Design review of a minibinder against cyclic pyranopterin monophosphate synthase

Target, bacterial cyclic pyranopterin monophosphate synthase: MKMVDVGDKPKTERVAVATARLRMLPATRERILAGQVEKGDVLAAARIAGIMAAKRTPDFVPLCHPIALAGVDVTLTPVDEGLEVRVRVKTVDRTGVEMEALTAACAAALTVYDMCKSVDRGMVIEAVQLDHKSGGRSGTWEREAP

Starting binder: SEEEEKEETEEEIGELLDILFSPNSSKEERKEAKKKLLEIKKKYGKKEFLKLMEKMLDKGLMKRFNSEEEIETFKEFLKKDPDLFFKFLEQ

Predicted complex (target, then binder):
Amino acid sequence: MKMVDVGDKPKTERVAVATARLRMLPATRERILAGQVEKGDVLAAARIAGIMAAKRTPDFVPLCHPIALAGVDVTLTPVDEGLEVRVRVKTVDRTGVEMEALTAACAAALTVYDMCKSVDRGMVIEAVQLDHKSGGRSGTWEREAP
Amino acid sequence: SEEEEKEETEEEIGELLDILFSPNSSKEERKEAKKKLLEIKKKYGKKEFLKLMEKMLDKGLMKRFNSEEEIETFKEFLKKDPDLFFKFLEQ
Repeated sequence: MKMVDVGDKPKTERVAVATARLRMLPATRERILAGQVEKGDVLAAARIAGIMAAKRTPDFVPLCHPIALAGVDVTLTPVDEGLEVRVRVKTVDRTGVEMEALTAACAAALTVYDMCKSVDRGMVIEAVQLDHKSGGRSGTWEREAP
Repeated sequence: SEEEEKEETEEEIGELLDILFSPNSSKEERKEAKKKLLEIKKKYGKKEFLKLMEKMLDKGLMKRFNSEEEIETFKEFLKKDPDLFFKFLEQ
């Protein structure tokens, strides 16, 4: 059940989901999953980097207005080619959070790249994309499967 | 009392972190918040600072991390790699 913002005027719940894929050497992926990267725990660092970036999106996208976020969820999962970052952002506000989700996905992916570049400089960040948004005037949008 | 001082410090840590994660904070305000967090770390040392951070999160004193998922993620990060967090503050 979704809660309405308790301010002077009700605001609507808005959700966005974005993903990014990282293509990497199989050895790099296994090193990440085993927690054996010298700079630190890659998955933990990437998750917090994504949350931080979502909350600071106007620093990166100057025409975005600051908005308060109700929640940011960042997950990284293994896929055959490497890792997939998935970000879900929620707010109760007058504006959507597509840019917050996309920015978080990018920041998480960049953190993985930065922490692993000494052993896999050839890593590729691919398919940074919005997959879902809901709420607001334009309603729900879903990315069609390929 | 020492207990009261630590409780006030927990509140201060929450406020400083809220500045770091707020979209309304200026770059100067964020730099000052990082500096103050490092001063607290120097005052108490690494182990006690991390205990104050955990208590602050458990008490919900950080308003910008207001979902269980965000709080849990931050707690896991601090437990798995606190030195990486300190490097972030030093930047």

The target site centers on a helical, hydrophobic patch of A44, A45, I48, I51 and M52, with M115 nearby. Charged R47, K55, R56 and D59 border it, along with a loop at K39 to D41 and a strand at A70 to D73. The binder meets this surface with helix 4, its flanking loops, and parts of helices 1, 2 and 5.

Every structure and outcome here is computed, and none is measured. Each step makes one or more replacements in the reference, the best design up to that point.

1. The binder changes K to E at position 27, in helix 2, and E to N at position 69, in helix 4. K27 has no lasting target contact, while E69 lies against the like-charged target D73. The pair is predicted to be beneficial and becomes the reference. N69 stays against D73 and hydrogen bonds to the backbone of target V72, while E27 remains unengaged. Relief of repulsion at position 69 is the likely reason, though the two replacements are not separated.

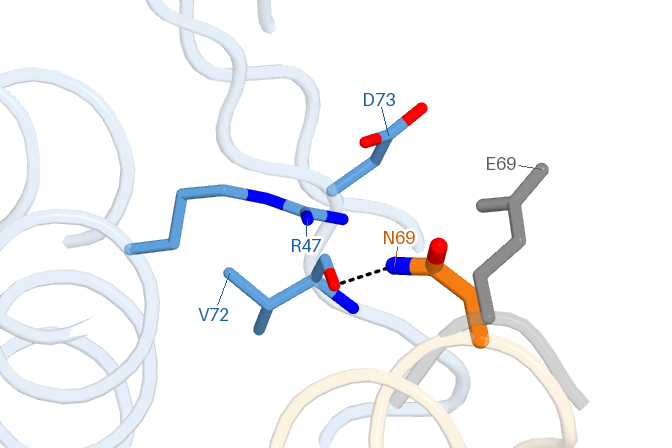
E to N at position 69 near target R47, V72 and D73, with the old side chain gray, the new one orange and target residues blue. Only one of the repeated predictions is pictured each time, with dashes for its possible hydrogen bonds; some don't hold up in repeat predictions, and the text doesn't count them.

2. The replacement is D to N at position 81, in the loop after helix 4, where the aspartate hydrogen bonds to the backbone of target D41. The predicted effect is strongly positive, and N81 is carried forward. It keeps that bond and settles against target G40 and D41, although binder F77 loses contact with target A44. A neutral amide can probably approach the acidic D41 more easily than a carboxylate can.

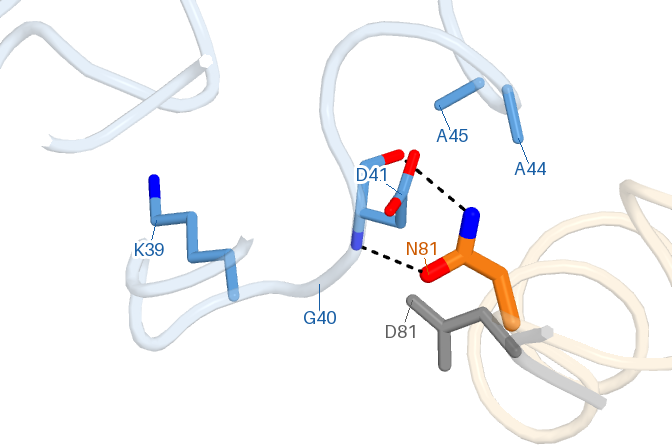
D to N at position 81, beside target K39, G40 and D41.

3. This step changes E to W at position 70, in helix 4. The glutamate rests against target I51, G71 and V72, forms a salt bridge with K55 and hydrogen bonds to the V72 backbone. The variant is predicted to bind far worse and is dropped. It cannot be placed reliably on the target, plausibly because a bulky indole cannot reproduce the carboxylate's polar interactions.

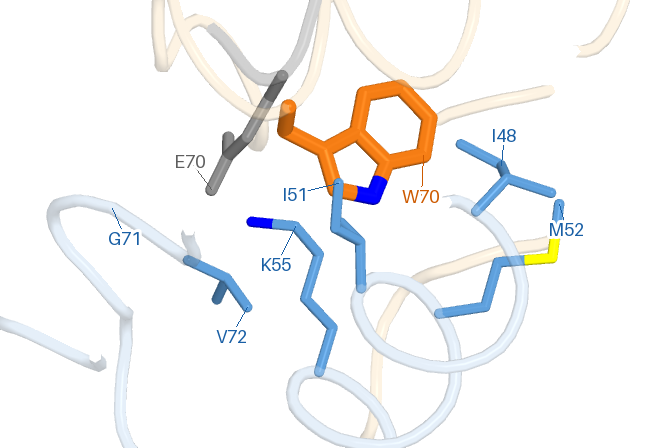
E to W at position 70, laid onto the reference pose among target I51, K55, G71 and V72.

4. Helix 4 takes F to Y at position 74, where the phenylalanine contacts target I48. This is predicted to destabilize the complex greatly, so the reference stands. Y74 reaches target I48 and M52, but binder F65 loses target I48 and I51, and binder R30 no longer rests on target R56. The added hydroxyl may suit this nonpolar patch poorly and shift the binder.

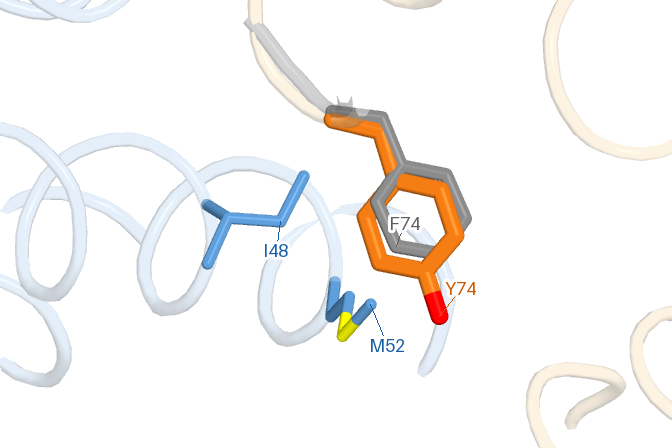
F to Y at position 74, with target I48 and M52.

5. Two replacements come together: R to A at position 64, in the loop before helix 4, and F to E at position 74. R64 bonds through its backbone to target K55, and F74 lies on target I48. The result is a far poorer predicted binder and is set aside. No dependable arrangement of the complex emerges. Placing a charge on the hydrophobic patch is a likely cause, but A64 may contribute.

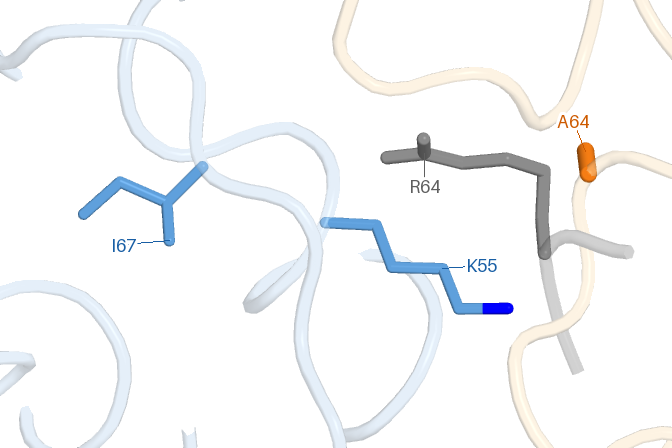
R to A at position 64, with target K55 and I67.

6. The binder changes N to R at position 24, in a loop, and E to K at position 76, in helix 4. N24 grazes target P66. E76, salt-bridged to target R47 at the start, only brushes target A44 in this reference. The predicted effect is strongly negative, and neither is kept. R24 still grazes P66, while K76 puts a positive charge near R47, which suggests repulsion as the problem.

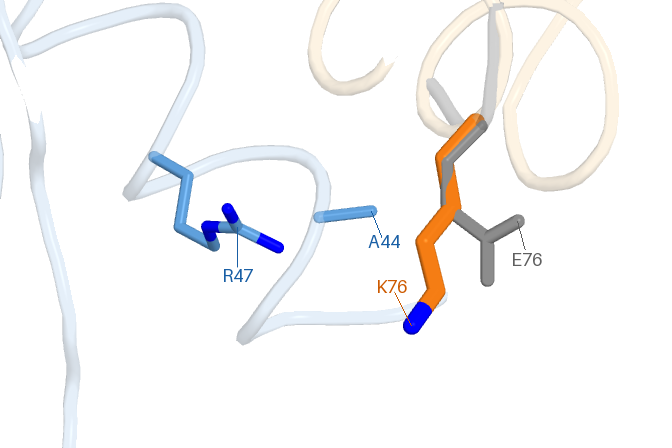
E to K at position 76, with target A44 and R47.

7. This step pairs F to I at position 21, in helix 1, with N to D at position 81. F21 contacts target M52, and N81 sits against target G40 and D41. The pair is predicted to be deleterious and is discarded. I21 meets target K55 instead, and D81 retains only the backbone hydrogen bond. Binder F77 regains target A44, but binder P23 and F65 lose target P66 and I48, respectively. Undoing step 2 probably accounts for some of the loss; the share due to I21 is unknown.

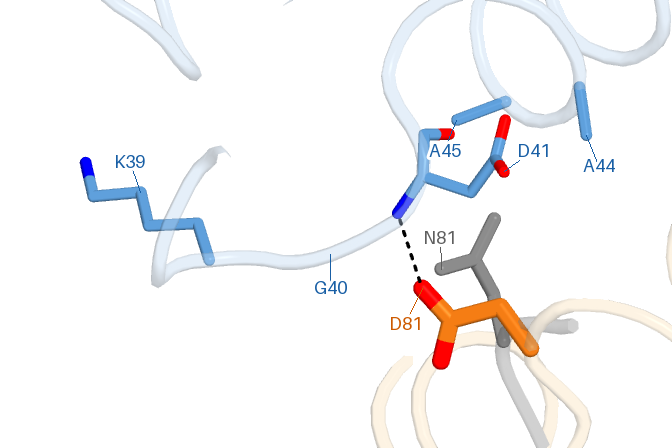
N to D at position 81, beside target G40, D41 and A44.

8. The replacements are F to L at position 65, in the loop before helix 4, and E to D at position 76. F65 lies across target I48, I51 and K55, while E76 brushes target A44. The variant is predicted to bind far better and becomes the reference. L65 only skims K55, and D76 lightly touches target A44 and R47. However, binder N66 now hydrogen bonds to K55 and contacts target L69. The smaller leucine may let the loop settle more favorably, though neither replacement is tested alone.

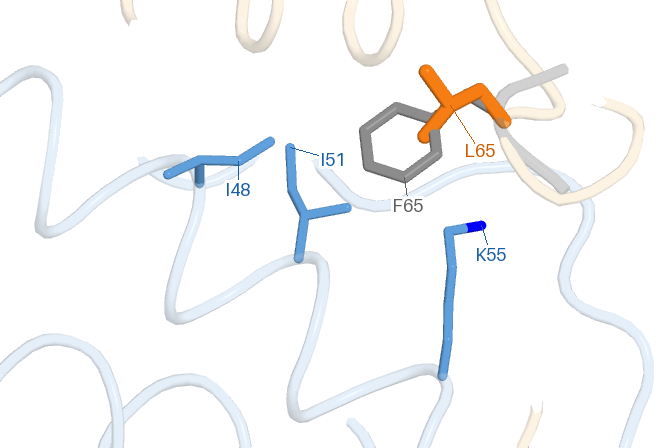
F to L at position 65, with target I48, I51 and K55.

9. The binder takes L to Y at position 65 and T to A at position 73, in helix 4. L65 skims target K55; T73 hydrogen bonds to target R47 and rests against it, I48 and I51. This is predicted to destabilize the complex and is not adopted. Y65 reaches I48 and I51, and A73 contacts only R47. Binder N66 loses its bond to K55, binder R30 its salt bridge to target D59, and binder P23 its contact with target P58. The ring seems to gain contact at the expense of other interactions.

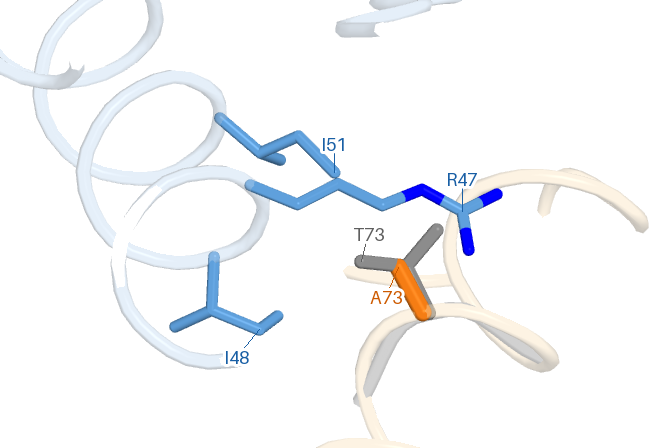
T to A at position 73, with target R47, I48 and I51.

10. Here K to E at position 42, in helix 2, accompanies T to A at position 73. K42 has no persistent target partner, and T73 engages target R47, I48 and I51. The pair is predicted to be about neutral, leaving the reference in place. E42 stays unengaged, and A73 touches R47 without a hydrogen bond. Binder N69 now bonds to R47, which may compensate.

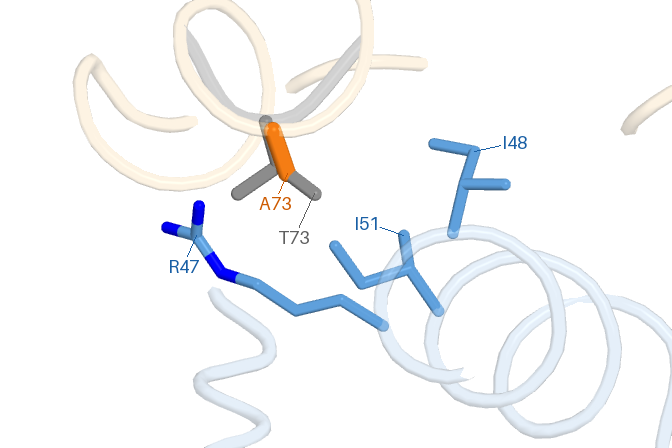
T to A at position 73, facing target R47, I48 and I51.

11. This step combines R to L at position 64 with E to L at position 70. Both old residues engage target K55, R64 through its backbone and E70 through a salt bridge, and E70 also holds the target strand at V72. The combination is predicted to be highly deleterious and is dropped. Its position on the target is uncertain. As in step 3, loss of the carboxylate is the likely cause, although L64 cannot be excluded.

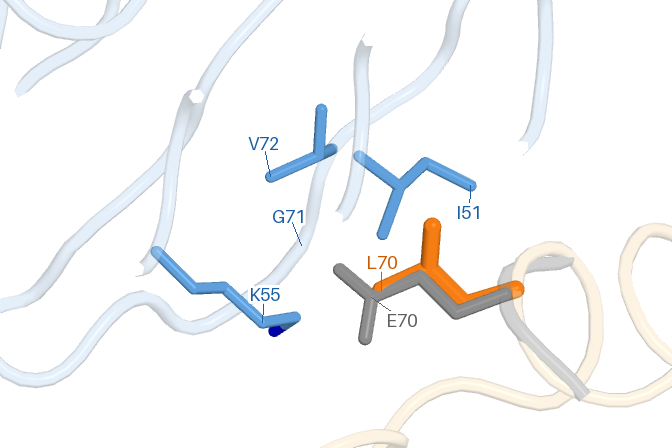
E to L at position 70, laid onto the reference pose near target I51, K55, G71 and V72.

12. The replacements are S to T at position 26, a loop residue without regular target contact, and T to A at position 73, whose threonine meets target R47, I48 and I51. Predicted binding is essentially unchanged, and the reference stays. T26 finds no partner, and A73 rests on R47 alone. Binder N66 loses target L69, while binder N69 bonds to R47 through both backbone and side chain, perhaps balancing the losses.

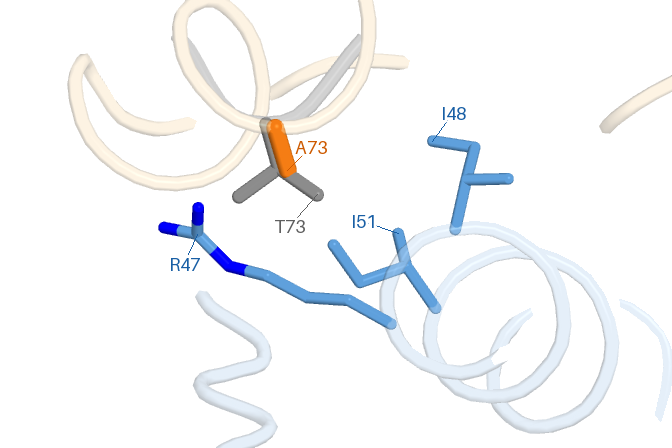
T to A at position 73, near target R47, I48 and I51.

13. The binder changes L to F at position 65 and F to M at position 74. L65 lightly touches target K55, and F74 contacts target I48. The variant is a poorer predicted binder and is not kept. M74 still meets I48, and F65 spreads over target I48, I51 and K55, but binder N66 loses its hold on target K55 and L69. This mirrors step 8 and suggests the ring disturbs the loop, though methionine may carry its own cost.

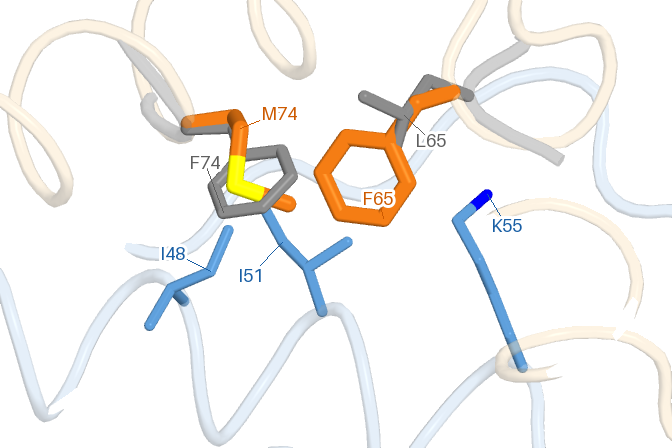
L to F at position 65 and F to M at position 74, with target I48, I51 and K55.

14. The sole replacement is L to Y at position 65, where leucine grazes target K55. The predicted effect is strongly negative, so L65 remains. Y65 makes a backbone hydrogen bond to K55 while binder R64 loses its own, and binder P23 and N66 part from target P58 and L69, respectively. An aromatic ring again appears to unsettle the loop. The contacts do not explain why the penalty is larger than in step 9.

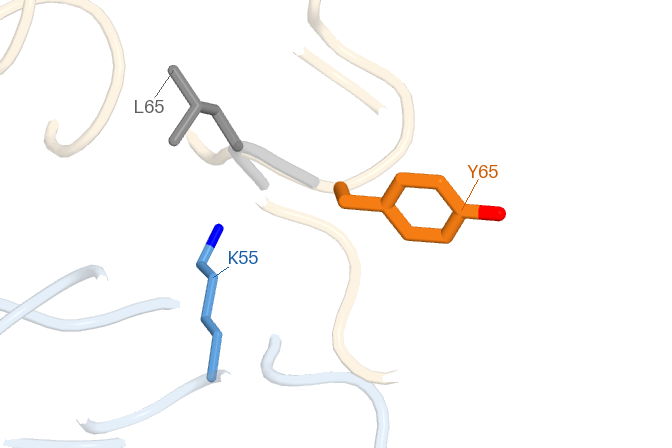
L to Y at position 65, with target K55.

15. This step makes T to A at position 73 alone, where threonine hydrogen bonds to target R47 and also contacts target I48 and I51. It is predicted to be roughly neutral and is not carried forward. A73 only brushes those residues, while binder N69 gains hydrogen bonds to target R47 and D73. As in steps 10 and 12, N69 may cover for the missing hydroxyl.

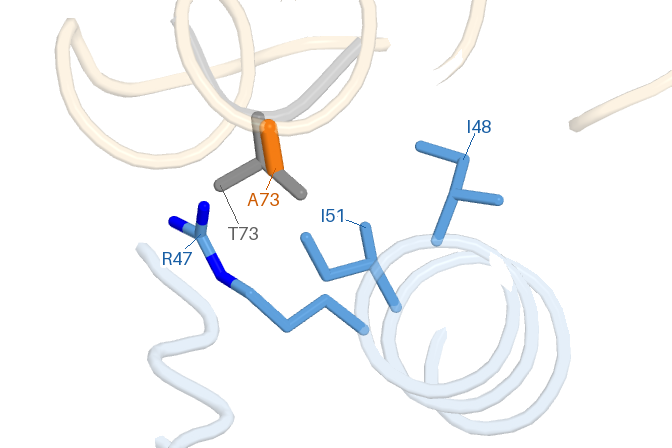
T to A at position 73, alongside target R47, I48 and I51.

16. The binder takes F to W at position 21 and L to V at position 84, in helix 5. In this reference F21 lies against target I48 and M52, and L84 against target M115. The variant is predicted to bind worse and is set aside. W21 keeps both partners and adds target K55, whereas V84 loses M115 and just reaches target K39. Valine may be too short, tryptophan too bulky, or both.

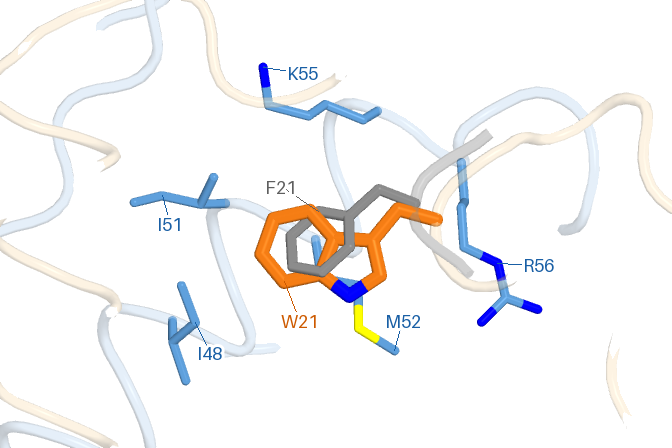
F to W at position 21, with target I48, M52 and K55.

17. Here F to W at position 21 comes with D to E at position 76. F21 contacts target I48 and M52, and D76 skims target A44 and R47. The predicted effect is negative, and the reference holds. W21 extends to target I51 and K55, and E76 forms a salt bridge with R47. These added contacts do not explain the decline, and either replacement could be responsible.

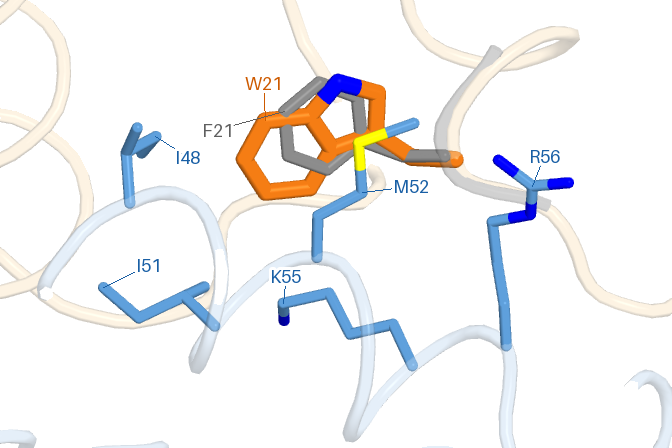
F to W at position 21, among target I48, I51, M52 and K55.

18. Helix 4 changes F to S at position 74 and F to Y at position 77. Both phenylalanines rest on target I48, and F77 also covers target A45. The pair is predicted to destabilize the complex severely and is discarded. The modelled placement is too uncertain to assign contacts. Both replacements add polarity over the hydrophobic patch, a plausible cause, but their effects cannot be separated.

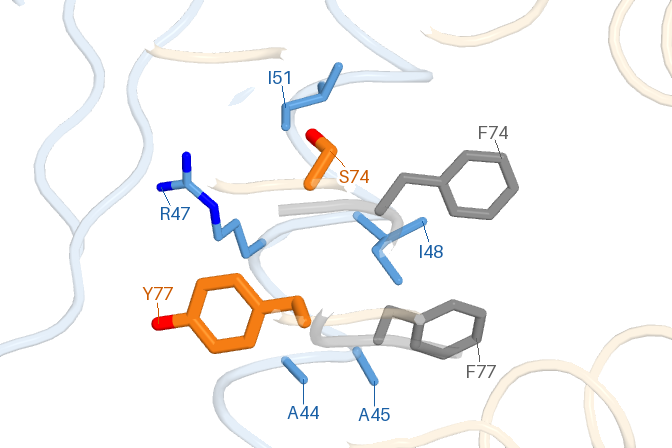
F to S at position 74 and F to Y at position 77, with target A44, A45, I48 and I51.

The best design overall is the reference from step 8, a far better predicted binder than the start. It carries K to E at position 27, F to L at position 65, E to N at position 69, E to D at position 76 and D to N at position 81.

Final binder: SEEEEKEETEEEIGELLDILFSPNSSEEERKEAKKKLLEIKKKYGKKEFLKLMEKMLDKGLMKRLNSENEIETFKDFLKKNPDLFFKFLEQ

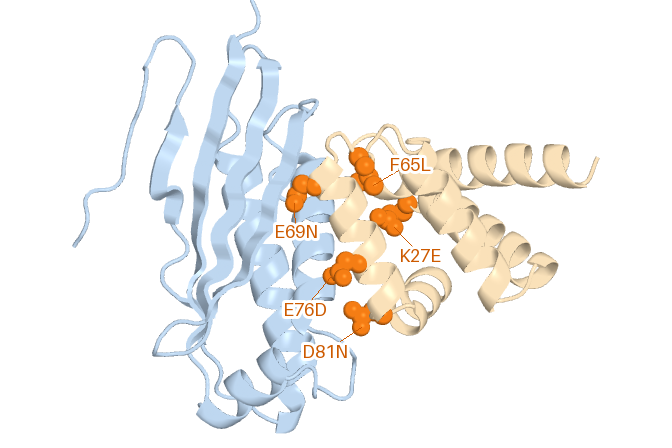
The final complex, with the target pale blue, the binder pale orange and side chains that differ from the start as orange spheres.

The predictions favor nonpolar cover for target A45, I48, M52 and M115, supplied by binder F21, F74, F77, L84 and F88. The evidence is clearest for F74, where even an added hydroxyl is costly. Positions 21, 77 and 84 change only in paired replacements, and F88 is untested.

Around that core, they favor glutamate at binder position 70, linking target K55 to the V72 backbone, and a neutral amide at position 81 beside target D41. With less certainty, they also favor asparagine at position 69 beside target D73 and aspartate at position 76 near target R47. Leucine is preferred at binder position 65, apparently leaving binder N66 free to engage the target, while position 73 accepts threonine or alanine.

The predictions disfavor like charges facing target D41, and probably R47 and D73, as well as polar groups on the hydrophobic patch and aromatic rings at binder position 65. A larger side chain that touches more of this target need not improve predicted binding, especially when other binder residues lose their contacts.